Student: A tryptophan sits on one of the helices of this site, next to an arginine. What protein is it part of?

Tutor: An AraC-like DNA-binding protein from Roseiarcus fermentans, possibly just one domain of it. The structures and outcomes we discuss all come from computational prediction, with nothing measured at the bench.

Student: Here is the target: MFALADKPMHVVIAAMHAQPERKWTLEALARIAGMSRSSFAVRFKRTVGEPAMDYLTRWRMIVASDRLANRGMPIAVVAPLVGYESEGAFGAAFKRVMGYSPKQFERAAAG

And here is the starting binder, a nanobody: DVQLQASGGGSVQAGGSLRLSCVASQNISRFLLQGWYRQVPGSQRERVALILGRFALLAGSVEGRFTISRDNAKNSIYLQMNNLKPEDSAVYYCRAVGRRSYWGQGTQVTVSS

This is the structural model for those sequences.
Amino acid sequence: MFALADKPMHVVIAAMHAQPERKWTLEALARIAGMSRSSFAVRFKRTVGEPAMDYLTRWRMIVASDRLANRGMPIAVVAPLVGYESEGAFGAAFKRVMGYSPKQFERAAAG
Amino acid sequence: DVQLQASGGGSVQAGGSLRLSCVASQNISRFLLQGWYRQVPGSQRERVALILGRFALLAGSVEGRFTISRDNAKNSIYLQMNNLKPEDSAVYYCRAVGRRSYWGQGTQVTVSS
């Protein structure tokens, strides 16, 4: 439902959803939207309700949750698949968004 | 402890719609992840839809046809199923992940051609 009336924002959201592992930057997203970086950042936040990079982080965490809970993938495998080069960075982001560490979540899902 | 009760299944002709409901015995805002899964006899349970905050993740086979939603005031999650196909026939289970995984008992969906 986000950005349905705003076609450039819809295209950007679709791209982020399709490739969560990609090293997205505001510059790359703005290029997809056909805008300058600053115009994109303002328009995305106005239209979607949060900064684009925060949106991406939250999307990555639901994808990671699926991989951990439903696909039996180890944390070390999931981190790069959702765009994190280190388990530490992934763990911090996951705990910030989810409230549990990836290991705690994995145990909860298995139990 | 948490109990989940799934309901809303039934029989419908292909192209039809159904809405599944899952009511939790406790406040669902406590859970990290909630979703719907389905299983046909002899197969593994498969993830159909997940919800995390305002974000949803759908299986590719149901993308554009199914919608997951949550109503915290009613302690419920829903699966709206549109344009149903015979291959959607299965027992559907809701799940909530908190301190552990909690599963509903399931509700049968049968789609006839």

Numbering runs sequentially along each chain, not by an antibody scheme. How do they meet?

Tutor: The binder's CDR2 lies against that tryptophan, Trp59, and the target's Tyr55, Arg58 and Ile62. CDR1 reaches the target's Met98, Tyr100 and Phe105, CDR3 meets its C-terminal end, and the framework contacts its Asp66 and Asn70. Every mutation is in the binder, and each mutant is compared with the parent, the best design so far.

Student: Leu32 in CDR1 rests on the target's Met98, Tyr100 and Phe105. What does L32P do?

Tutor: The modelled interface improves, and this mutant becomes the parent. Pro32 keeps Met98 and Tyr100 but gives up Phe105, while the binder's Arg54 loses the target's Phe2. Fewer contacts do not explain a gain, but proline may stiffen the loop in a useful shape.

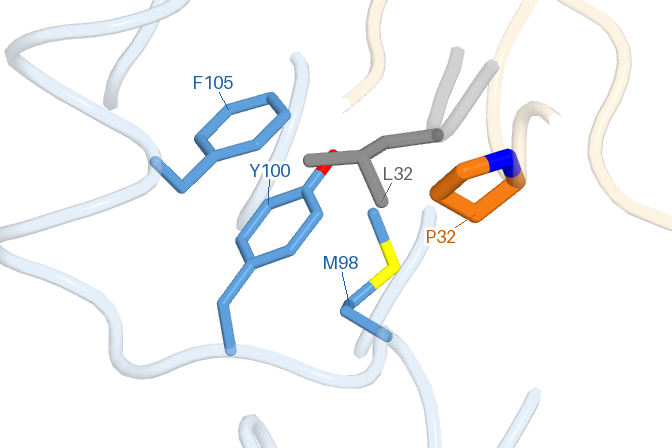
L32P beside the target's Met98, Tyr100 and Phe105, with the old side chain gray, the new one orange and target residues blue. Dashes in these pictures mark polar contacts in a single prediction; the discussion ignores those that don't recur across predictions.

Student: What about L52I+A56S+R95T? Leu52 sits against the target's Met61, Ile62 and Met98, Ala56 grazes Trp59 and Ile62, and Arg95 hydrogen-bonds to Asn70 and the Ala109 backbone.

Tutor: It comes out far behind in the prediction, with no reliable placement on the target. Threonine is probably too short for arginine's hydrogen bonds, but any of the three could be responsible.

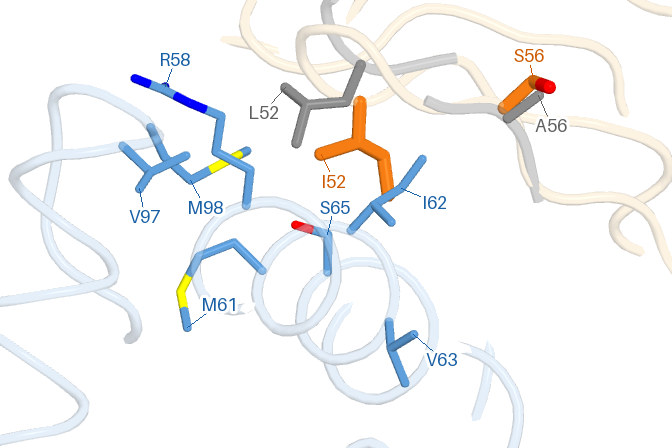
L52I and A56S, laid onto the parent's pose, near the target's Met61, Ile62 and Met98.

Student: And L52I alone, changing only the leucine that lies on Met61, Ile62 and Met98?

Tutor: That is predicted to weaken binding greatly. Ile52 keeps Ile62 and Met98 but trades Met61 for Ser65. The binder's Leu50 loses the target's Asp66, and its Arg47 shifts its packing from Asn70 to Asp66. Isoleucine branches nearer the backbone, which may disturb the fit of its neighbours.

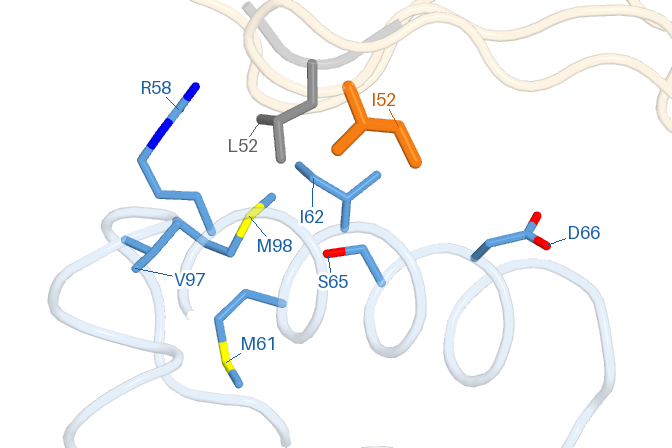
L52I among the target's Met61, Ile62, Ser65 and Met98.

Student: Take L52I+F55Y+R95M. Besides Leu52 and the hydrogen-bonding Arg95, it changes Phe55, which nestles against the target's Tyr55, Arg58, Trp59 and Ile62.

Tutor: The modelled interface deteriorates sharply, and no dependable pose emerges. Methionine cannot make arginine's hydrogen bonds, but L52I is costly by itself, so we cannot judge the other two mutations.

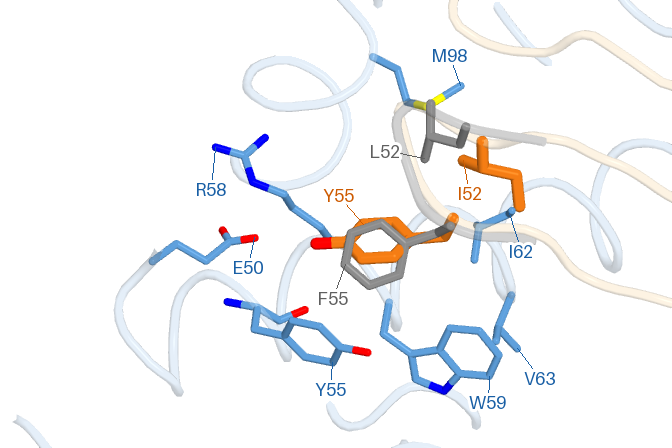
F55Y and L52I, laid onto the parent's pose, by the target's Tyr55, Arg58, Trp59 and Ile62.

Student: Ile51 only brushes the target's Ile62. How does I51L fare?

Tutor: It is predicted to be harmless, with no gain, so the parent stays. Leu51 brushes the same residue, and so marginal a contact probably cares little about branching.

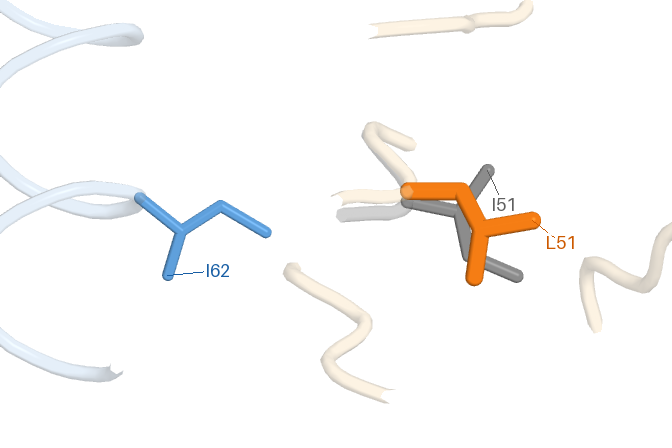
I51L near the target's Ile62.

Student: In CDR3, Arg99 makes slight contact with the target's Tyr100 and Ala108. What happens with R99Y?

Tutor: The mutant falls far behind in the prediction. Tyr99 makes the same faint contacts, so they do not explain the loss. A bulky ring might alter how the loop sits.

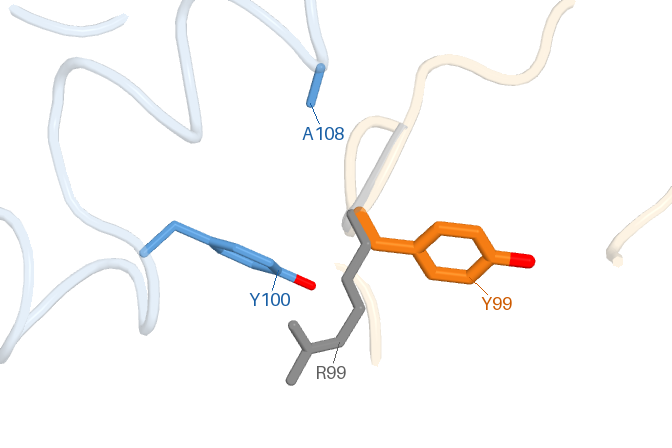
R99Y near the target's Tyr100 and Ala108.

Student: How about R99E+R100K+S101G? Arg99 is as before, Arg100 grazes the target's Ala108, and Ser101 makes two hydrogen bonds to the Ala108 backbone.

Tutor: The modelled interface is about as good as before, and the parent is kept. Glu99 leans on the target's Tyr100 and bonds to it through its own backbone, Lys100 still grazes Ala108, and Gly101 retains only the backbone-to-backbone bond. Gains and losses may cancel, or these side chains may matter little.

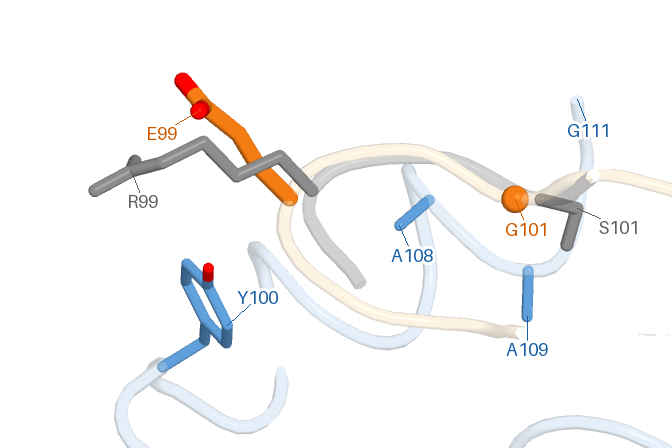
S101G and R99E by the target's Tyr100, Ala108 and Ala109.

Student: Consider L33H+F55V+G98A. Leu33 touches the target's Ser65 and Phe105, Phe55 lies in the patch around Trp59, and the Gly98 backbone hydrogen-bonds to the target's Tyr100.

Tutor: Together they are predicted to be very harmful, leaving the binder without a trustworthy position. Histidine adds polarity at a greasy contact, valine has less reach, and alanine restricts the backbone. Any of these could matter.

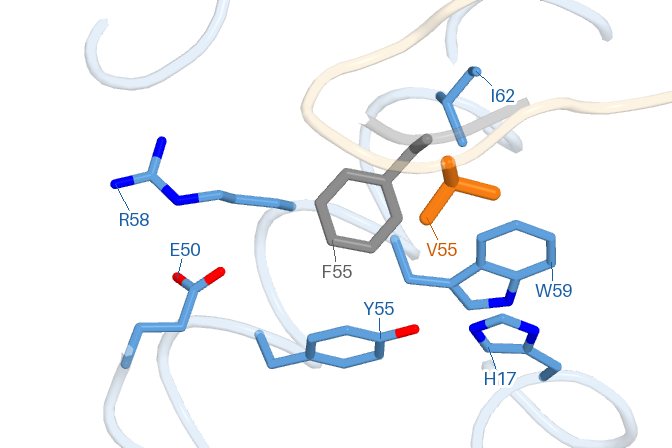
F55V, laid onto the parent's pose, facing the target's Tyr55, Arg58, Trp59 and Ile62.

Student: What if F55L replaces that ring against the target's Tyr55, Arg58, Trp59 and Ile62?

Tutor: It is predicted to strengthen binding, and it joins L32P in the parent. Leu55 touches the same four residues, so an aromatic ring is not required. Leucine may simply fit among them more comfortably.

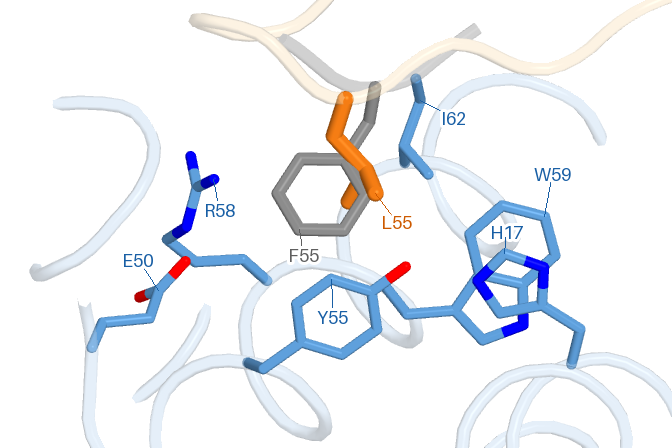
F55L against the target's Tyr55, Arg58, Trp59 and Ile62.

Student: And G53E+R54D+R99E? Gly53 is just within reach of the target's Arg58, Arg54 skims Val48, Gly49 and Arg58, and Arg99 now grazes only Ala108.

Tutor: This mutant comes out ahead in the prediction, and all three mutations are carried forward. Asp54 forms a salt bridge with Arg58, which Glu53 only brushes. The Glu99 backbone bonds to the target's Tyr100, while the binder's Val97 and Gly98 lose their bonds to it. Replacing like charge with opposite charge beside Arg58 is a plausible reason, though no mutation is isolated here.

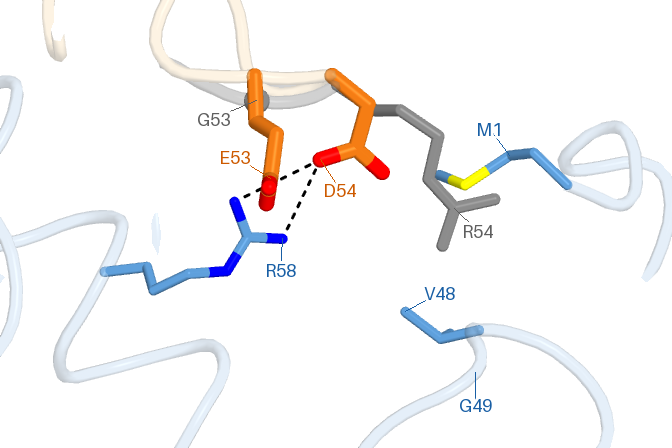
R54D and G53E near the target's Val48, Gly49 and Arg58.

Student: The binder's Leu58 has no consistent contact with the target. Does L58Y matter?

Tutor: It is predicted to be neutral and is not kept. Tyrosine finds no lasting partner either, presumably because the position lies off the interface.

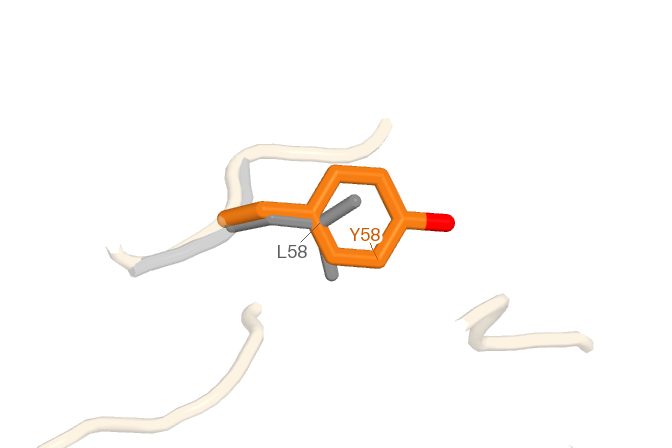
L58Y, with no target residue close enough to draw.

Student: Leu33 now lies against the target's Ile62 and Phe105. What comes of L33A?

Tutor: The modelled interface deteriorates badly, and the binder has no convincing pose. This single mutation suggests that leucine's bulk bridges two hydrophobic residues that a methyl group cannot span.

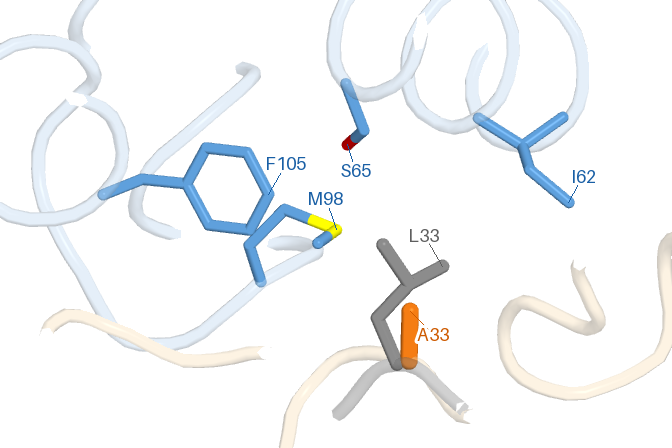
L33A, laid onto the parent's pose, near the target's Ile62 and Phe105.

Student: Its neighbour Gln34 makes no regular contact with the target. What about Q34L?

Tutor: The prediction puts it level with the parent, which stays. Leu34 also remains out of contact. The binder's Glu53 gains a salt bridge with the target's Arg58, evidently without a net benefit.

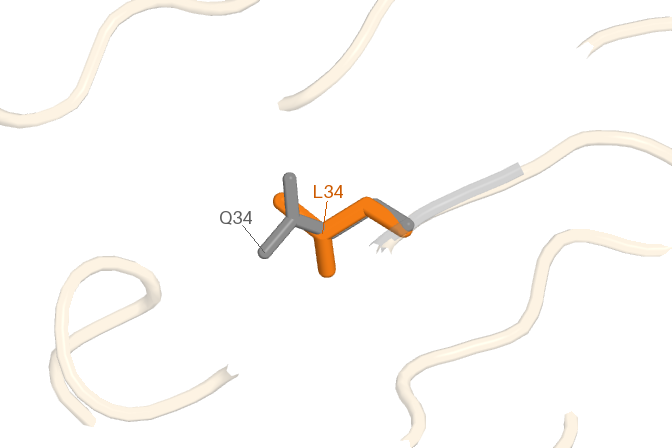
Q34L, with no target residue near enough to show.

Student: Glu99 hydrogen-bonds through its backbone to the target's Tyr100. What does E99A change?

Tutor: It is predicted to be harmless but no better, so glutamate remains. Ala99 keeps the bond and rests on Tyr100, while the binder's Ser101 loses one bond to Ala108. The acidic side chain seems dispensable, which points toward positions 53 and 54 for the earlier gain.

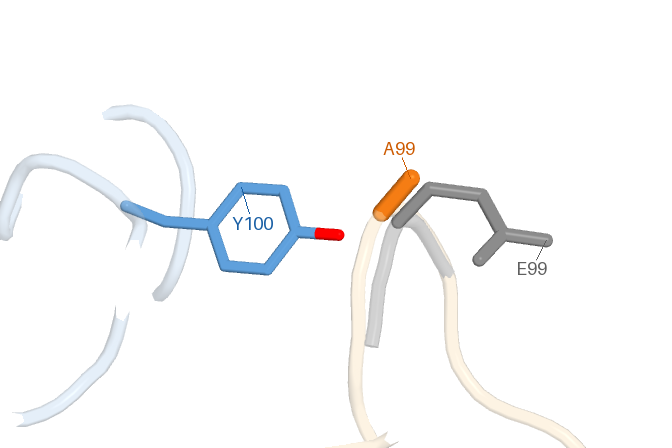
E99A beside the target's Tyr100.

Student: How does P32W+I51F+R100M do? Pro32 sits on the target's Met98 and Tyr100, Ile51 brushes Ile62, and Arg100 grazes Ala108.

Tutor: It is predicted to weaken binding severely, with no credible arrangement of the complex. Two large rings may crowd the interface or the fold, and any stiffening from proline is gone, but the causes cannot be separated.

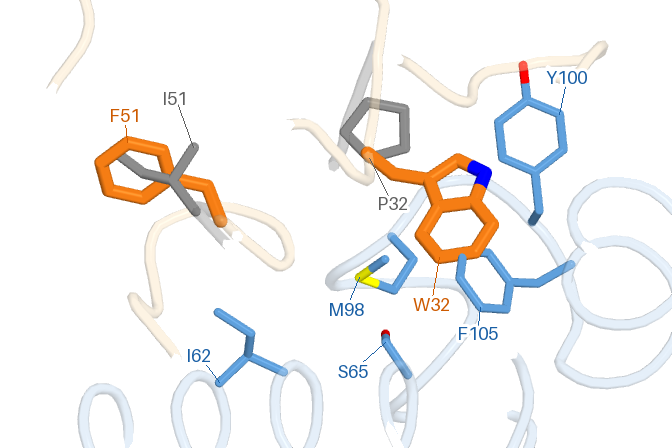
P32W and I51F, laid onto the parent's pose, near the target's Ile62, Met98 and Tyr100.

Student: Asp54 makes the salt bridge with the target's Arg58. What about D54P?

Tutor: It comes out behind in the prediction, so aspartate stays. Pro54 hardly reaches Arg58, and the binder's Leu33 and Leu55 both lose the target's Ile62. That supports a role for the salt bridge, although proline may also distort the loop.

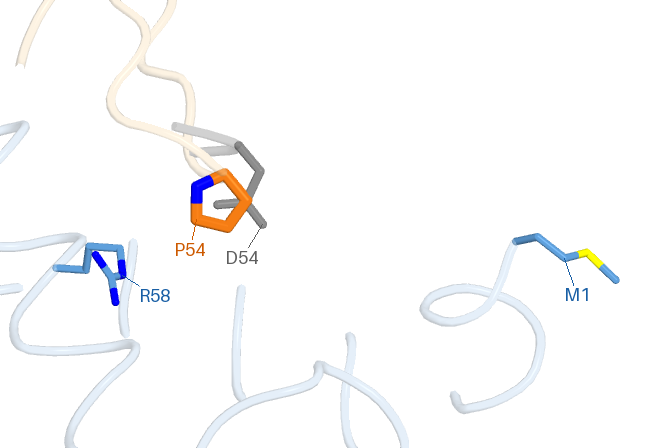
D54P next to the target's Arg58.

Student: Which design is best overall?

Tutor: The one carrying L32P+G53E+R54D+F55L+R99E, which comes out far ahead of the start in the prediction and has a confidently modelled interface. Its sequence is: DVQLQASGGGSVQAGGSLRLSCVASQNISRFPLQGWYRQVPGSQRERVALILEDLALLAGSVEGRFTISRDNAKNSIYLQMNNLKPEDSAVYYCRAVGERSYWGQGTQVTVSS

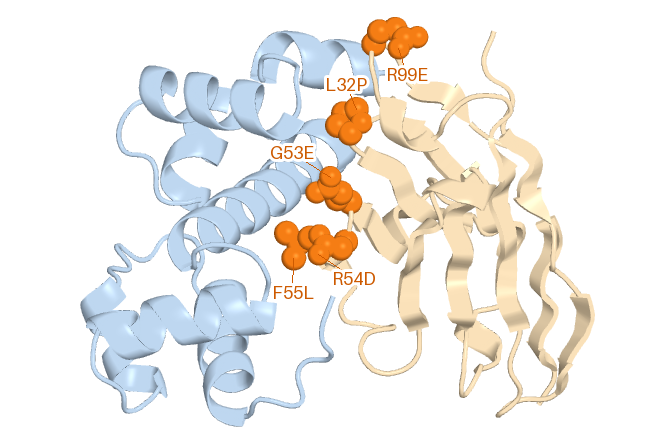
The final complex, with the target pale blue, the binder pale orange and the side chains that differ from the start as orange spheres.

Student: So what does this target want from a binder?

Tutor: The predictions favor leucines on its hydrophobic surface: binder Leu33 against Ile62 and Phe105, Leu52 against Ile62 and Met98, and Leu55 in the patch around Trp59. They also favor proline at binder position 32, on Met98 and Tyr100, and aspartate at 54, facing Arg58.

The binder's Leu50, Leu57 and Val97 add packing. Its Arg47 pairs with the target's Asp66, its Tyr37 and Arg95 hydrogen-bond to Asn70, and its Ser101 bonds to the Ala108 backbone. None of these is changed on its own, so their importance is inferred from contacts.

There is some freedom at binder positions 34, 51, 58 and 99. The predictions argue against shrinking Leu33 to alanine, and against isoleucine at 52, proline at 54 and tyrosine at 99.